# Shaping an antibody interface against a Bacillus DUF2642 protein

The starting design is an antibody Fv whose loops rest on the strands and neighbouring acidic loops of a DUF2642 domain-containing protein from Bacillus.

Target: MEKNYEPRPLTELGDLIGQAILIVCEHGAFEGGLKDISREDIHIEVGEGQVIAVDRSVLDEDLTELYVVEV

Starting design: VH: EVQLVQSGAEVKKPGSSVKVSCKASGGTSSFSTISWVRQAPGQGLEWMGGILLDYGITNYAQKFQGRVTITADESTSTAYMELSSLRSEDTAVYYCARSPKSHPYALASWGQGTLVTVSS VL: NFMLTQPHSVSESPGKTVTISCTRSSGSVRSSSYYWYQQRPGSAPTTVIYRNTNRPSGVPDRFSGSIDSSSNSASLTISGLKTEDEADYYCQSRDSSTRGVVFGGGTKLTVL

Predicted structure:
């Protein structure tokens, strides 16, 4: 199935827990299942059983782009 | 080190289209984006749009929305920019530039440029 | 959205220091990062500064970048000017509202 990337405001990130997202910022691009948002990090499952932590400070950057991934 | 090689110069009539290619000699697997930037004679740099390669996401400058199409062919490691409904103001050198995956917003390497001349 | 304003031209003697400004028209200069490109006549641009202050490999440390909140500007400073530094210089940032790239108008540096 072809993926579609729907842009979303960063303020909606908390509503997307459990969904597939893509974050693009000055430090890279991170696609996966949004698992959790802590005080310090955003946790994204990028592979089977692999969870990465993205520094929460990227949410304060004007250049950060958020997409919901739809199949 | 990846080299970006663009297609050759073109002379076009008003109302026609042009498609410029940008081939990455070392492949595109290390790229996050390919961007297209033009420069009219004696003028500054003007961003046209770009493509986020792993995701197929395109973004176009408002000025070119509806006239520009940016695509990529992974099998040939080549990106394309097509500009339609050409006018004399579109006479420019067209550059492709790549961004590495670690810095998606940096235009780190540039192609040699492709002169497109639009004349009646 | 915003514009980036650079002086049209600057000149200075070999061995001296020049600073090229890049003034943001609206919103804070600290809202995004700034990139600097050198373009010699007849050539494609090359990156000399990325993300405000960082130099790519091969760029001499006499090239430096800075941000000044009070003037709402980014700056490129070139010390120990050499004749080969004669080029056009462009600042660039991104506009999050359009997801687009914004270039300054460019500055012609003459080394006399």
């Amino acid at each position: 199935m072809e993926k579609n990337y729907e842009p979303r405001p960063l303020t909606e990130l908390g509503d997307l827990i459990g969904q597939a997202i893509l974050i693009v910022c000055e430090h890279g691009a991170f696609e996966g299942g949004l698992k959790d948002i802590s005080r310090e990090d955003i946790h994204i499952e990028v592979g089977e059983g692999q969870v990465i932590a993205v520094d929460r400070s990227v949410l304060d950057e004007d250049l950060t782009e958020l997409y919901v991934v739809e199949v | 080190e990846v080299q970006l090689v663009q297609s050759g110069a073109e002379v076009k009539k008003p109302g026609s289209s042009v498609k410029v290619s940008c081939k990455a000699s070392g492949g595109t697997s290390s790229f996050s984006t390919i961007s297209w930037v033009r420069q009219a004679p004696g003028q500054g740099l003007e961003w046209m749009g770009g493509i986020l390669l792993d995701y197929g996401i395109t973004n176009y400058a408002q000025k070119f929305q509806g006239r520009v199409t940016i695509t990529a062919d992974e099998s040939t490691s080549t990106a394309y920019m097509e500009l339609s409904s050409l006018r004399s103001e579109d006479t420019a050198v067209y550059y492709c530039a790549r961004s590495p995956k670690s810095h998606p917003y940096a235009l780190a390497s540039w192609g040699q440029g492709t002169l497109v001349t639009v004349s009646s | 959205n915003f514009m980036l304003t650079q002086p049209h031209s600057v000149s200075e003697s070999p061995g001296k220091t020049v600073t090229i400004s890049c003034t943001r028209s609206s919103g804070s200069v600290r809202s995004s990062s700034y990139y600097w490109y050198q373009q010699r006549p007849g050539s494609a641009p090359t990156t000399v500064i990325y993300r405000n202050t960082n130099r790519p490999s091969g760029v001499p440390d006499r090239f430096s970048g800075s941000i000044d909140s009070s003037s709402n500007s980014a700056s490129l400073t070139i010390s120990g000017l050499k004749t080969e530094d004669e080029a056009d210089y462009y600042c660039q940032s991104r506009d999050s509202s359009t997801r687009g790239v914004v270039f300054g108008g460019g500055t012609k540096l003459t080394v006399l």

Binder residues are marked HC (heavy chain) or LC (light chain), and unmarked residues are the target's. Numbering is sequential along each chain, with no antibody scheme applied.

In CDR-H2, HC Leu52, HC Tyr55 and HC Ile57 cover a strand surface that includes Tyr5, Leu22 and Val24. In CDR-H3, HC Pro104 and HC Tyr105 sit beside Glu26. The light chain meets Asp62, Leu63 and Glu65 and reaches Pro7 and Tyr67.

All structures here are computed predictions, and each outcome is calculated from the modelled interface rather than measured. Each design is built from and compared with the template, the best design so far.

## HC Y105N + LC R94H

Problem: What happens with smaller polar residues in CDR-H3 and CDR-L3?

Solution: The predicted effect is negative. HC Tyr105 hydrogen-bonds to Glu65 and the backbones of Val24 and Leu63, while LC Arg94 forms a salt bridge with Glu65. The edited binder cannot be placed reliably, so its contacts are unknown and neither edit can be singled out.

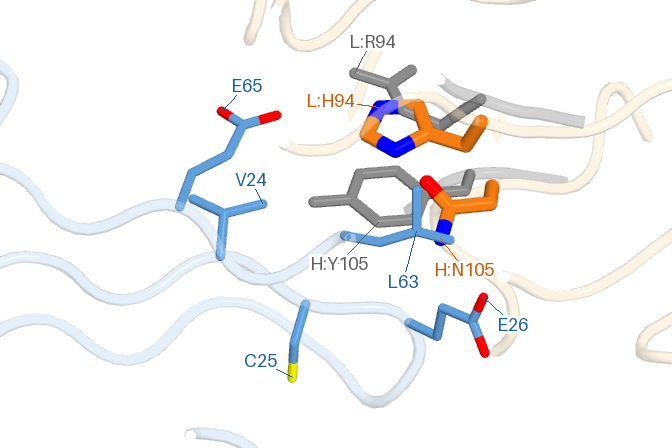
HC Y105N + LC R94H is laid onto the template's pose near Val24, Leu63 and Glu65, with old side chains gray, new ones orange and target residues blue. These views use one predicted model apiece and draw its polar contacts as dashes; the discussion ignores those that don't recur across predictions.

## HC Y105L + LC S32R

Problem: How does leucine in CDR-H3 fare alongside arginine in CDR-L1?

Solution: Predicted binding is about the same, and the template stays. HC Leu105 still touches Cys25, Glu26 and Leu63 but lacks the tyrosine's hydrogen bonds. LC Arg32 trades contact with Leu63 for a salt bridge to Asp62, so gain and loss may cancel.

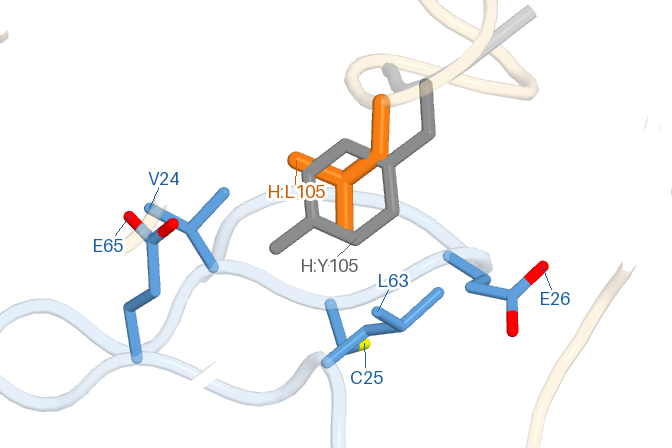
HC Y105L is shown with Val24, Cys25, Glu26, Leu63 and Glu65.

## LC R99W

Problem: What does a large aromatic do in place of this CDR-L3 arginine?

Solution: The predicted effect is neutral, and the edit is not kept. LC Arg99 lies against Pro7, Glu65 and Tyr67, whereas tryptophan retains only Glu65. A new contact between LC Arg51 and Glu26 may compensate.

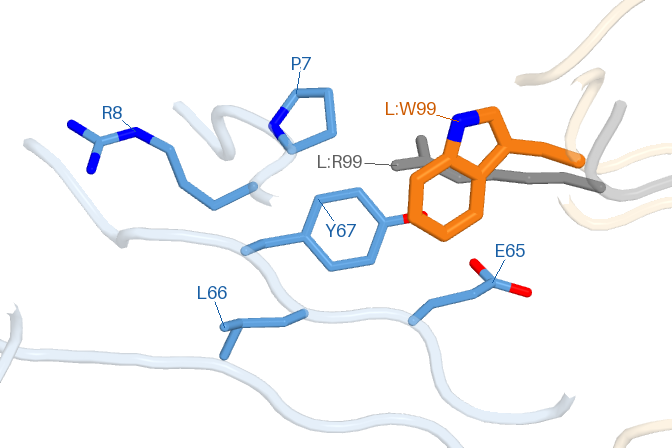
LC R99W is shown with Pro7, Glu65 and Tyr67.

## HC P104Y

Problem: What follows when the CDR-H3 proline at this position becomes tyrosine?

Solution: The design is predicted to bind better and becomes the template. Proline touches Glu26 and Gly28. HC Tyr104 extends this to Val24 and Ala29 and forms a backbone-to-backbone hydrogen bond with Glu26. The small Gly28 and Ala29 probably leave room for a broad ring, and replacing proline also frees the backbone.

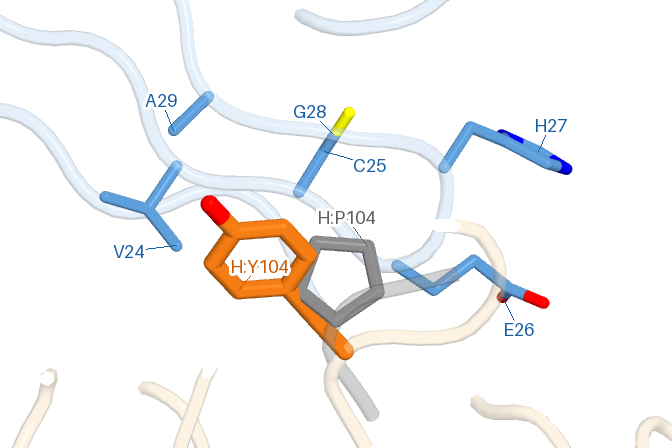
HC P104Y is shown with the target stretch from Val24 to Ala29.

## LC R94Y

Problem: How does tyrosine compare with arginine at this CDR-L3 position?

Solution: It is predicted to bind worse. LC Tyr94 keeps contact with Leu63 and hydrogen-bonds to Glu65, but the salt bridge is gone. A neutral donor seems a poor substitute for a positive charge beside this carboxylate.

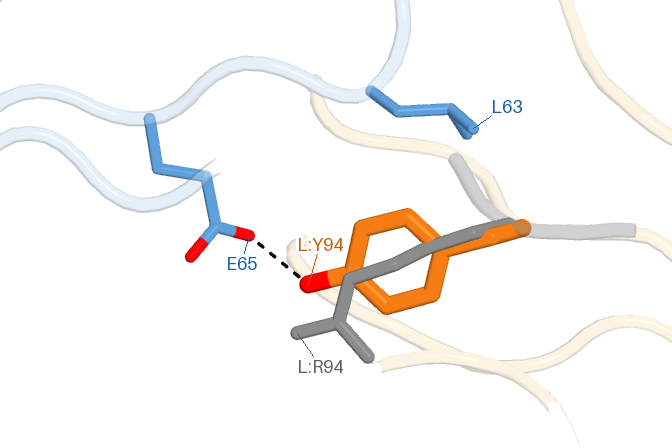
LC R94Y is shown with Leu63 and Glu65.

## HC Y105R + LC S31R

Problem: What comes of adding arginines to both CDR-H3 and CDR-L1?

Solution: Predicted binding hardly moves, so the template stands. HC Arg105 gains a salt bridge to Glu65 but gives up the tyrosine's contact with Cys25. LC Arg31 keeps the serine's backbone bond to Asp62 and reaches the Asp60 backbone, yet no longer rests against Asp62. Lost light-chain packing on Leu63 may also offset the new polar contacts.

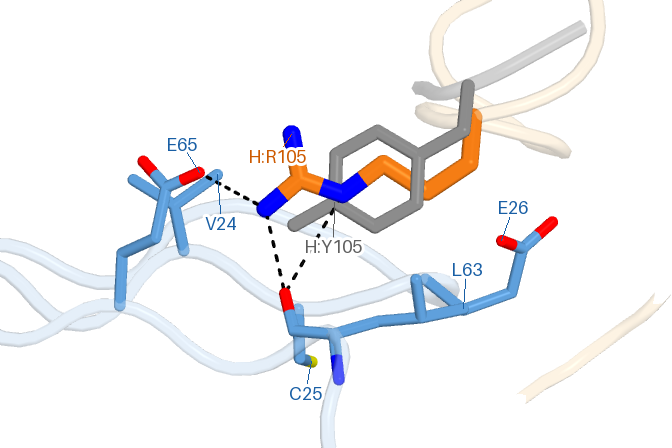
HC Y105R is shown with Cys25, Glu26, Leu63 and Glu65.

## HC Y104L + HC Y105W

Problem: What if the adjacent CDR-H3 tyrosines become leucine and tryptophan?

Solution: The pair has a negative predicted effect. HC Leu104 touches only Gly28 and HC Trp105 only Val24, and the hydrogen bonds to the Glu26 and Leu63 backbones disappear. The loop appears less well seated, though this design alone cannot say which edit is responsible.

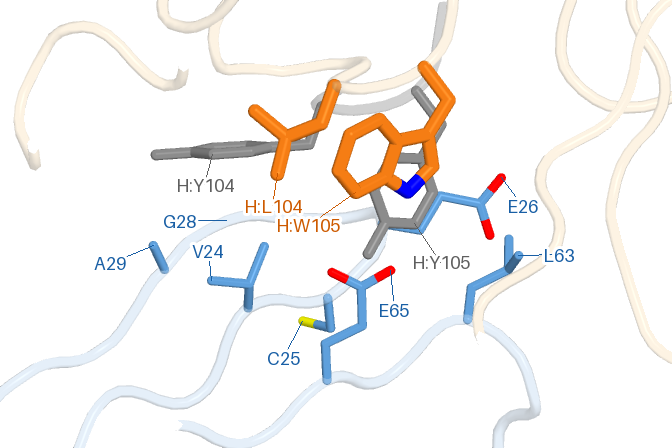
HC Y104L + HC Y105W is shown with Val24, Glu26, Gly28 and Leu63.

## HC H103G + LC R99Q

Problem: How do glycine in CDR-H3 and glutamine in CDR-L3 act together?

Solution: This design is predicted to bind worse. HC His103 only grazes Glu26, and the glycine replacing it bonds to Glu65 through its backbone. LC Gln99 keeps Pro7 but loses Glu65 and Tyr67. The binder also shifts, taking HC Leu52 and HC Tyr104 off Val24, and the residues that move in apparently do not make up for it.

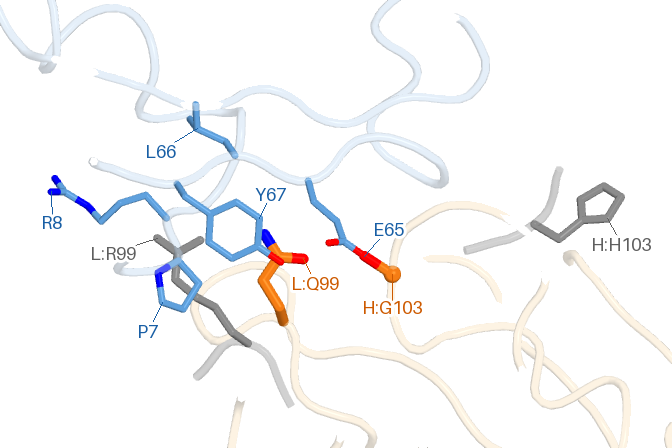
HC H103G + LC R99Q is shown near Pro7, Glu65 and Tyr67, with the old binder laid onto the new pose.

## HC Y55R

Problem: What is the effect of exchanging a CDR-H2 ring for a positive charge?

Solution: The predicted effect is negative. HC Tyr55 covers Tyr5, Leu22, Ala29 and Glu31. Arginine keeps Tyr5 and Leu22 and forms a salt bridge with Glu31, but the pose changes and HC Tyr104 loses its hold on Glu26 and Ala29. The new charge pair seems to cost more in fit than it returns.

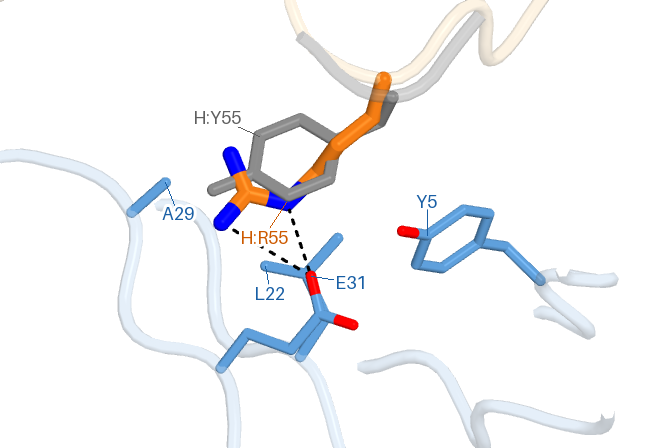
HC Y55R is shown with Tyr5, Leu22, Ala29 and Glu31.

## HC S102T + LC R99K

Problem: What do conservative swaps in CDR-H3 and CDR-L3 bring?

Solution: Predicted binding is worse. HC Thr102, like the serine, only brushes Glu26 and His27. LC Lys99 retains Glu65 but loses Pro7 and Tyr67, and hydrogen bonds to the Asp62 and Leu63 backbones vanish elsewhere. Charge alone may not replace arginine's reach, although the edits are not separated.

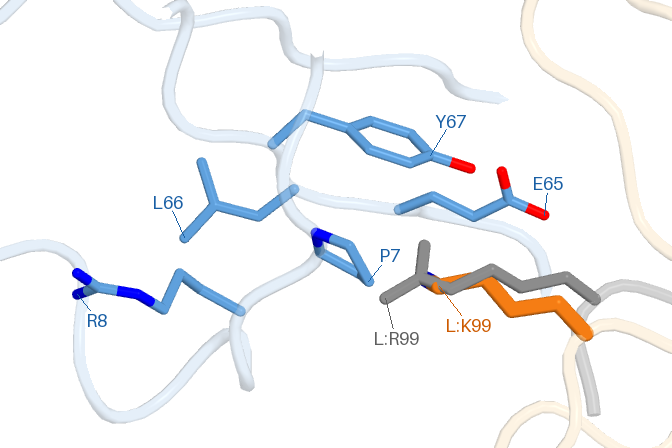
LC R99K is shown with Pro7, Glu65 and Tyr67.

## LC R99L

Problem: How does a branched hydrophobic residue fare at this CDR-L3 position?

Solution: It is predicted to bind far worse. Leucine keeps Pro7 and Glu65 but loses Tyr67, and the binder moves. HC Leu52 leaves Val24, and HC Tyr104 loses its backbone bond to Glu26. Since tryptophan also loses Tyr67 without penalty on the earlier template, the wider rearrangement is the likelier cause.

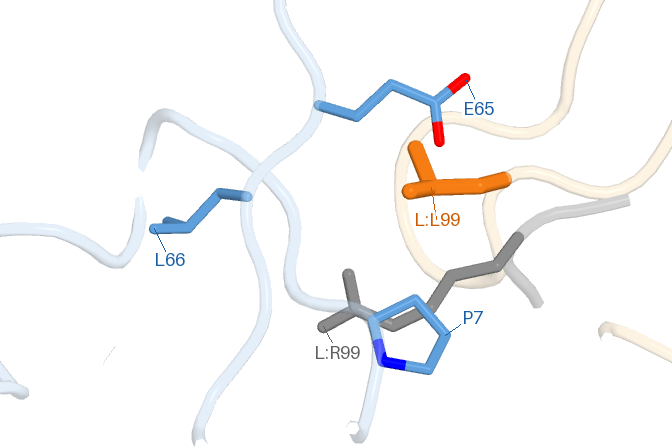
LC R99L is shown near Pro7, Glu65 and Leu66, with the old binder laid onto the new pose.

## LC R94N

Problem: What happens when this CDR-L3 arginine becomes a short amide?

Solution: The edit has a negative predicted effect. Asparagine still touches Leu63 but cannot form the salt bridge to Glu65, and LC Ser31 lets go of Asp62. Together with LC R94Y, this suggests that the charge pair matters.

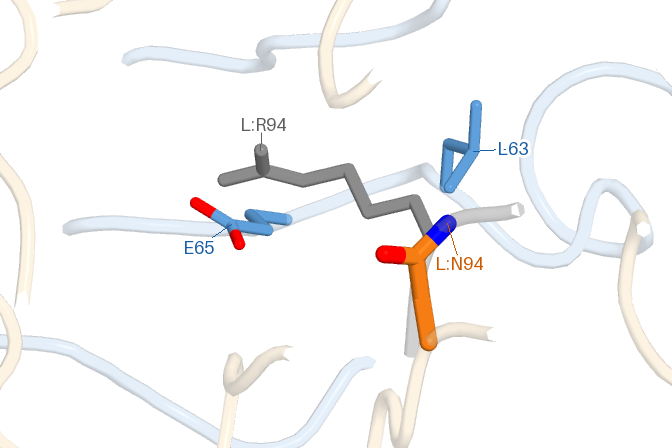
LC R94N is shown with Leu63 and Glu65.

## HC K101G + LC S32M

Problem: What results from glycine in CDR-H3 with methionine in CDR-L1?

Solution: Predicted binding is essentially unchanged, and neither edit is kept. HC position 101 stays at the fringe with either residue, while LC Met32 touches Asp62 instead of Leu63. In a shifted pose, new light-chain hydrogen bonds to Glu61 and Asp62 may balance what HC Tyr104 loses at Val24 and Glu26.

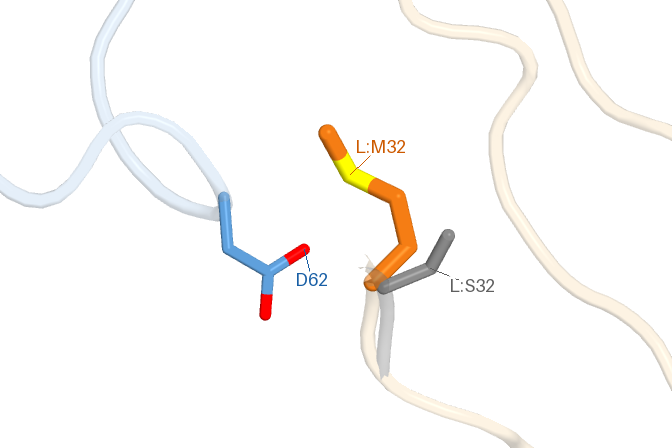
LC S32M is shown beside Asp62, with the old binder laid onto the new pose.

## HC L52Y + HC Y105W

Problem: How do larger, aromatic side chains in CDR-H2 and CDR-H3 fare?

Solution: The predicted effect is positive, and both edits enter the template. HC Tyr52 keeps the leucine's Val24 contact and adds a hydrogen bond to Glu65. HC Trp105 lies across Val24, Cys25 and Glu26, giving up Leu63. Either edit could drive the gain. The tryptophan covers more here than beside HC Leu104, so its fit may depend on its neighbours.

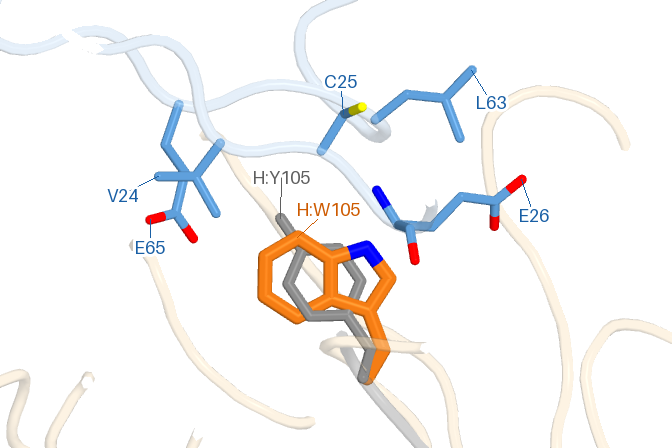
HC Y105W is shown with Val24, Cys25, Glu26, Leu63 and Glu65.

## LC D95I

Problem: What does removing a negative charge from CDR-L3 do?

Solution: It makes little predicted difference, and the template stays. LC Asp95 sits near the like-charged Asp62, whereas isoleucine makes no consistent target contact. Any relief of repulsion may be offset by lost hydrogen bonds from CDR-L3 to the Thr64 and Leu66 backbones.

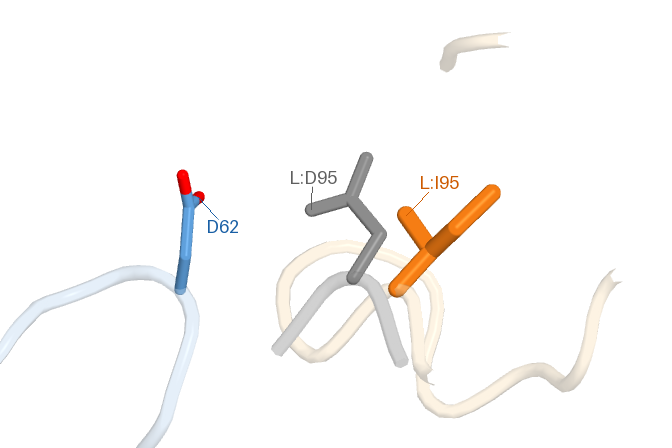
LC D95I is shown with Asp62.

## HC Y104L

Problem: What does leucine do at this CDR-H3 position as a single edit?

Solution: The predicted effect is strongly negative. HC Tyr104 rests on Val24, Gly28 and Ala29 and bonds to the Glu26 backbone, while leucine only skims the surface. HC Trp105 also loses Val24, suggesting that the tyrosine helps seat its neighbour.

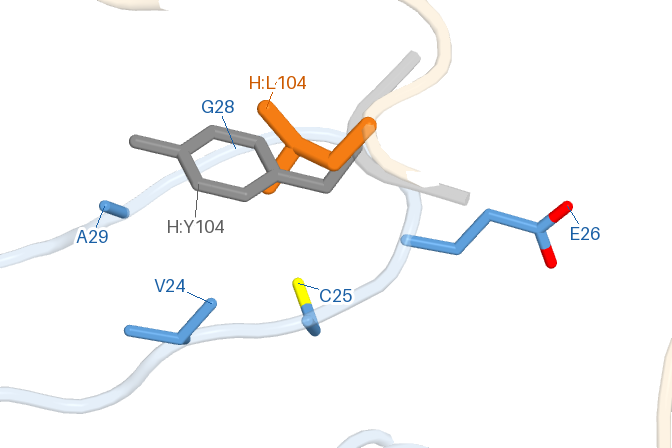
HC Y104L is shown with Val24, Glu26, Gly28 and Ala29.

## HC Y52I + LC S31R

Problem: How does isoleucine in CDR-H2 combine with arginine in CDR-L1?

Solution: The design is predicted to bind far better and becomes the template. HC Ile52 keeps Val24 but releases Glu65, while HC Trp105 gains contact with Glu65 and a hydrogen bond to the Leu63 backbone. Where serine simply touches Asp62, LC Arg31 forms a salt bridge with it and bonds to the backbones of Asp60 and Asp62. That bridge is absent when LC S31R accompanies HC Y105R, so context probably matters, and neither edit earns sole credit.

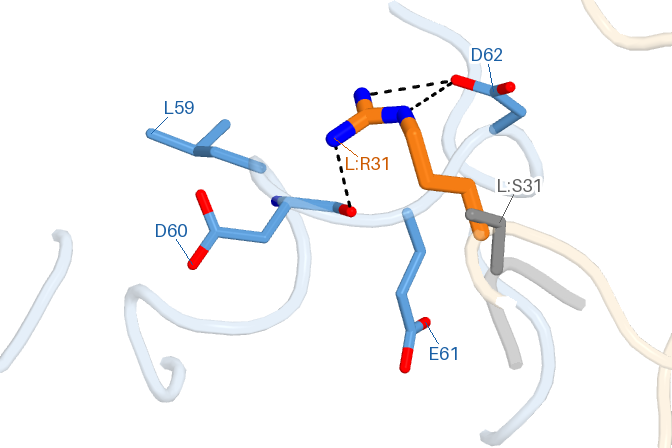
LC S31R is shown with Leu59, Asp60, Glu61 and Asp62.

## What this target wants from a binder

The best design overall carries HC L52I + HC P104Y + HC Y105W + LC S31R and is predicted to bind far better than the start, with a confidently modelled interface.

Final design: VH: EVQLVQSGAEVKKPGSSVKVSCKASGGTSSFSTISWVRQAPGQGLEWMGGIILDYGITNYAQKFQGRVTITADESTSTAYMELSSLRSEDTAVYYCARSPKSHYWALASWGQGTLVTVSS VL: NFMLTQPHSVSESPGKTVTISCTRSSGSVRRSSYYWYQQRPGSAPTTVIYRNTNRPSGVPDRFSGSIDSSSNSASLTISGLKTEDEADYYCQSRDSSTRGVVFGGGTKLTVL

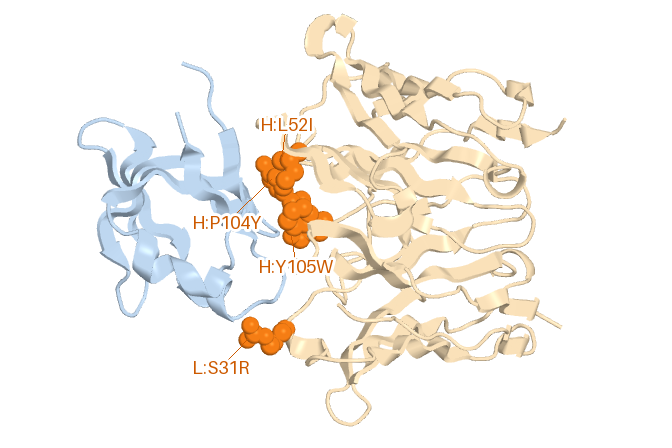
The final complex shows the target in pale blue and the binder in pale orange, with side chains that differ from the start as orange spheres.

The predictions favor aromatic and hydrophobic cover over the strands. Tyrosine at HC 104, spanning Val24, Gly28 and Ala29 with its backbone bonded to Glu26, has the clearest support. HC Tyr55 suits the patch around Tyr5 and Leu22. Tryptophan at HC 105 and isoleucine at HC 52 complete the packing on Val24, though their evidence comes from paired edits.

Around this core, the predictions favor well-placed arginines: LC Arg94 paired with Glu65, LC Arg99 stretching across Pro7, Glu65 and Tyr67, and, in the final setting, LC Arg31 paired with Asp62.

They argue against leucine at HC 104, arginine at HC 55, losing the charge at LC 94, and smaller side chains at LC 99, where only bulky tryptophan is tolerated among the replacements tried. Even on this acidic surface, added positive charge appears useful only when the surrounding packing and backbone hydrogen bonds survive.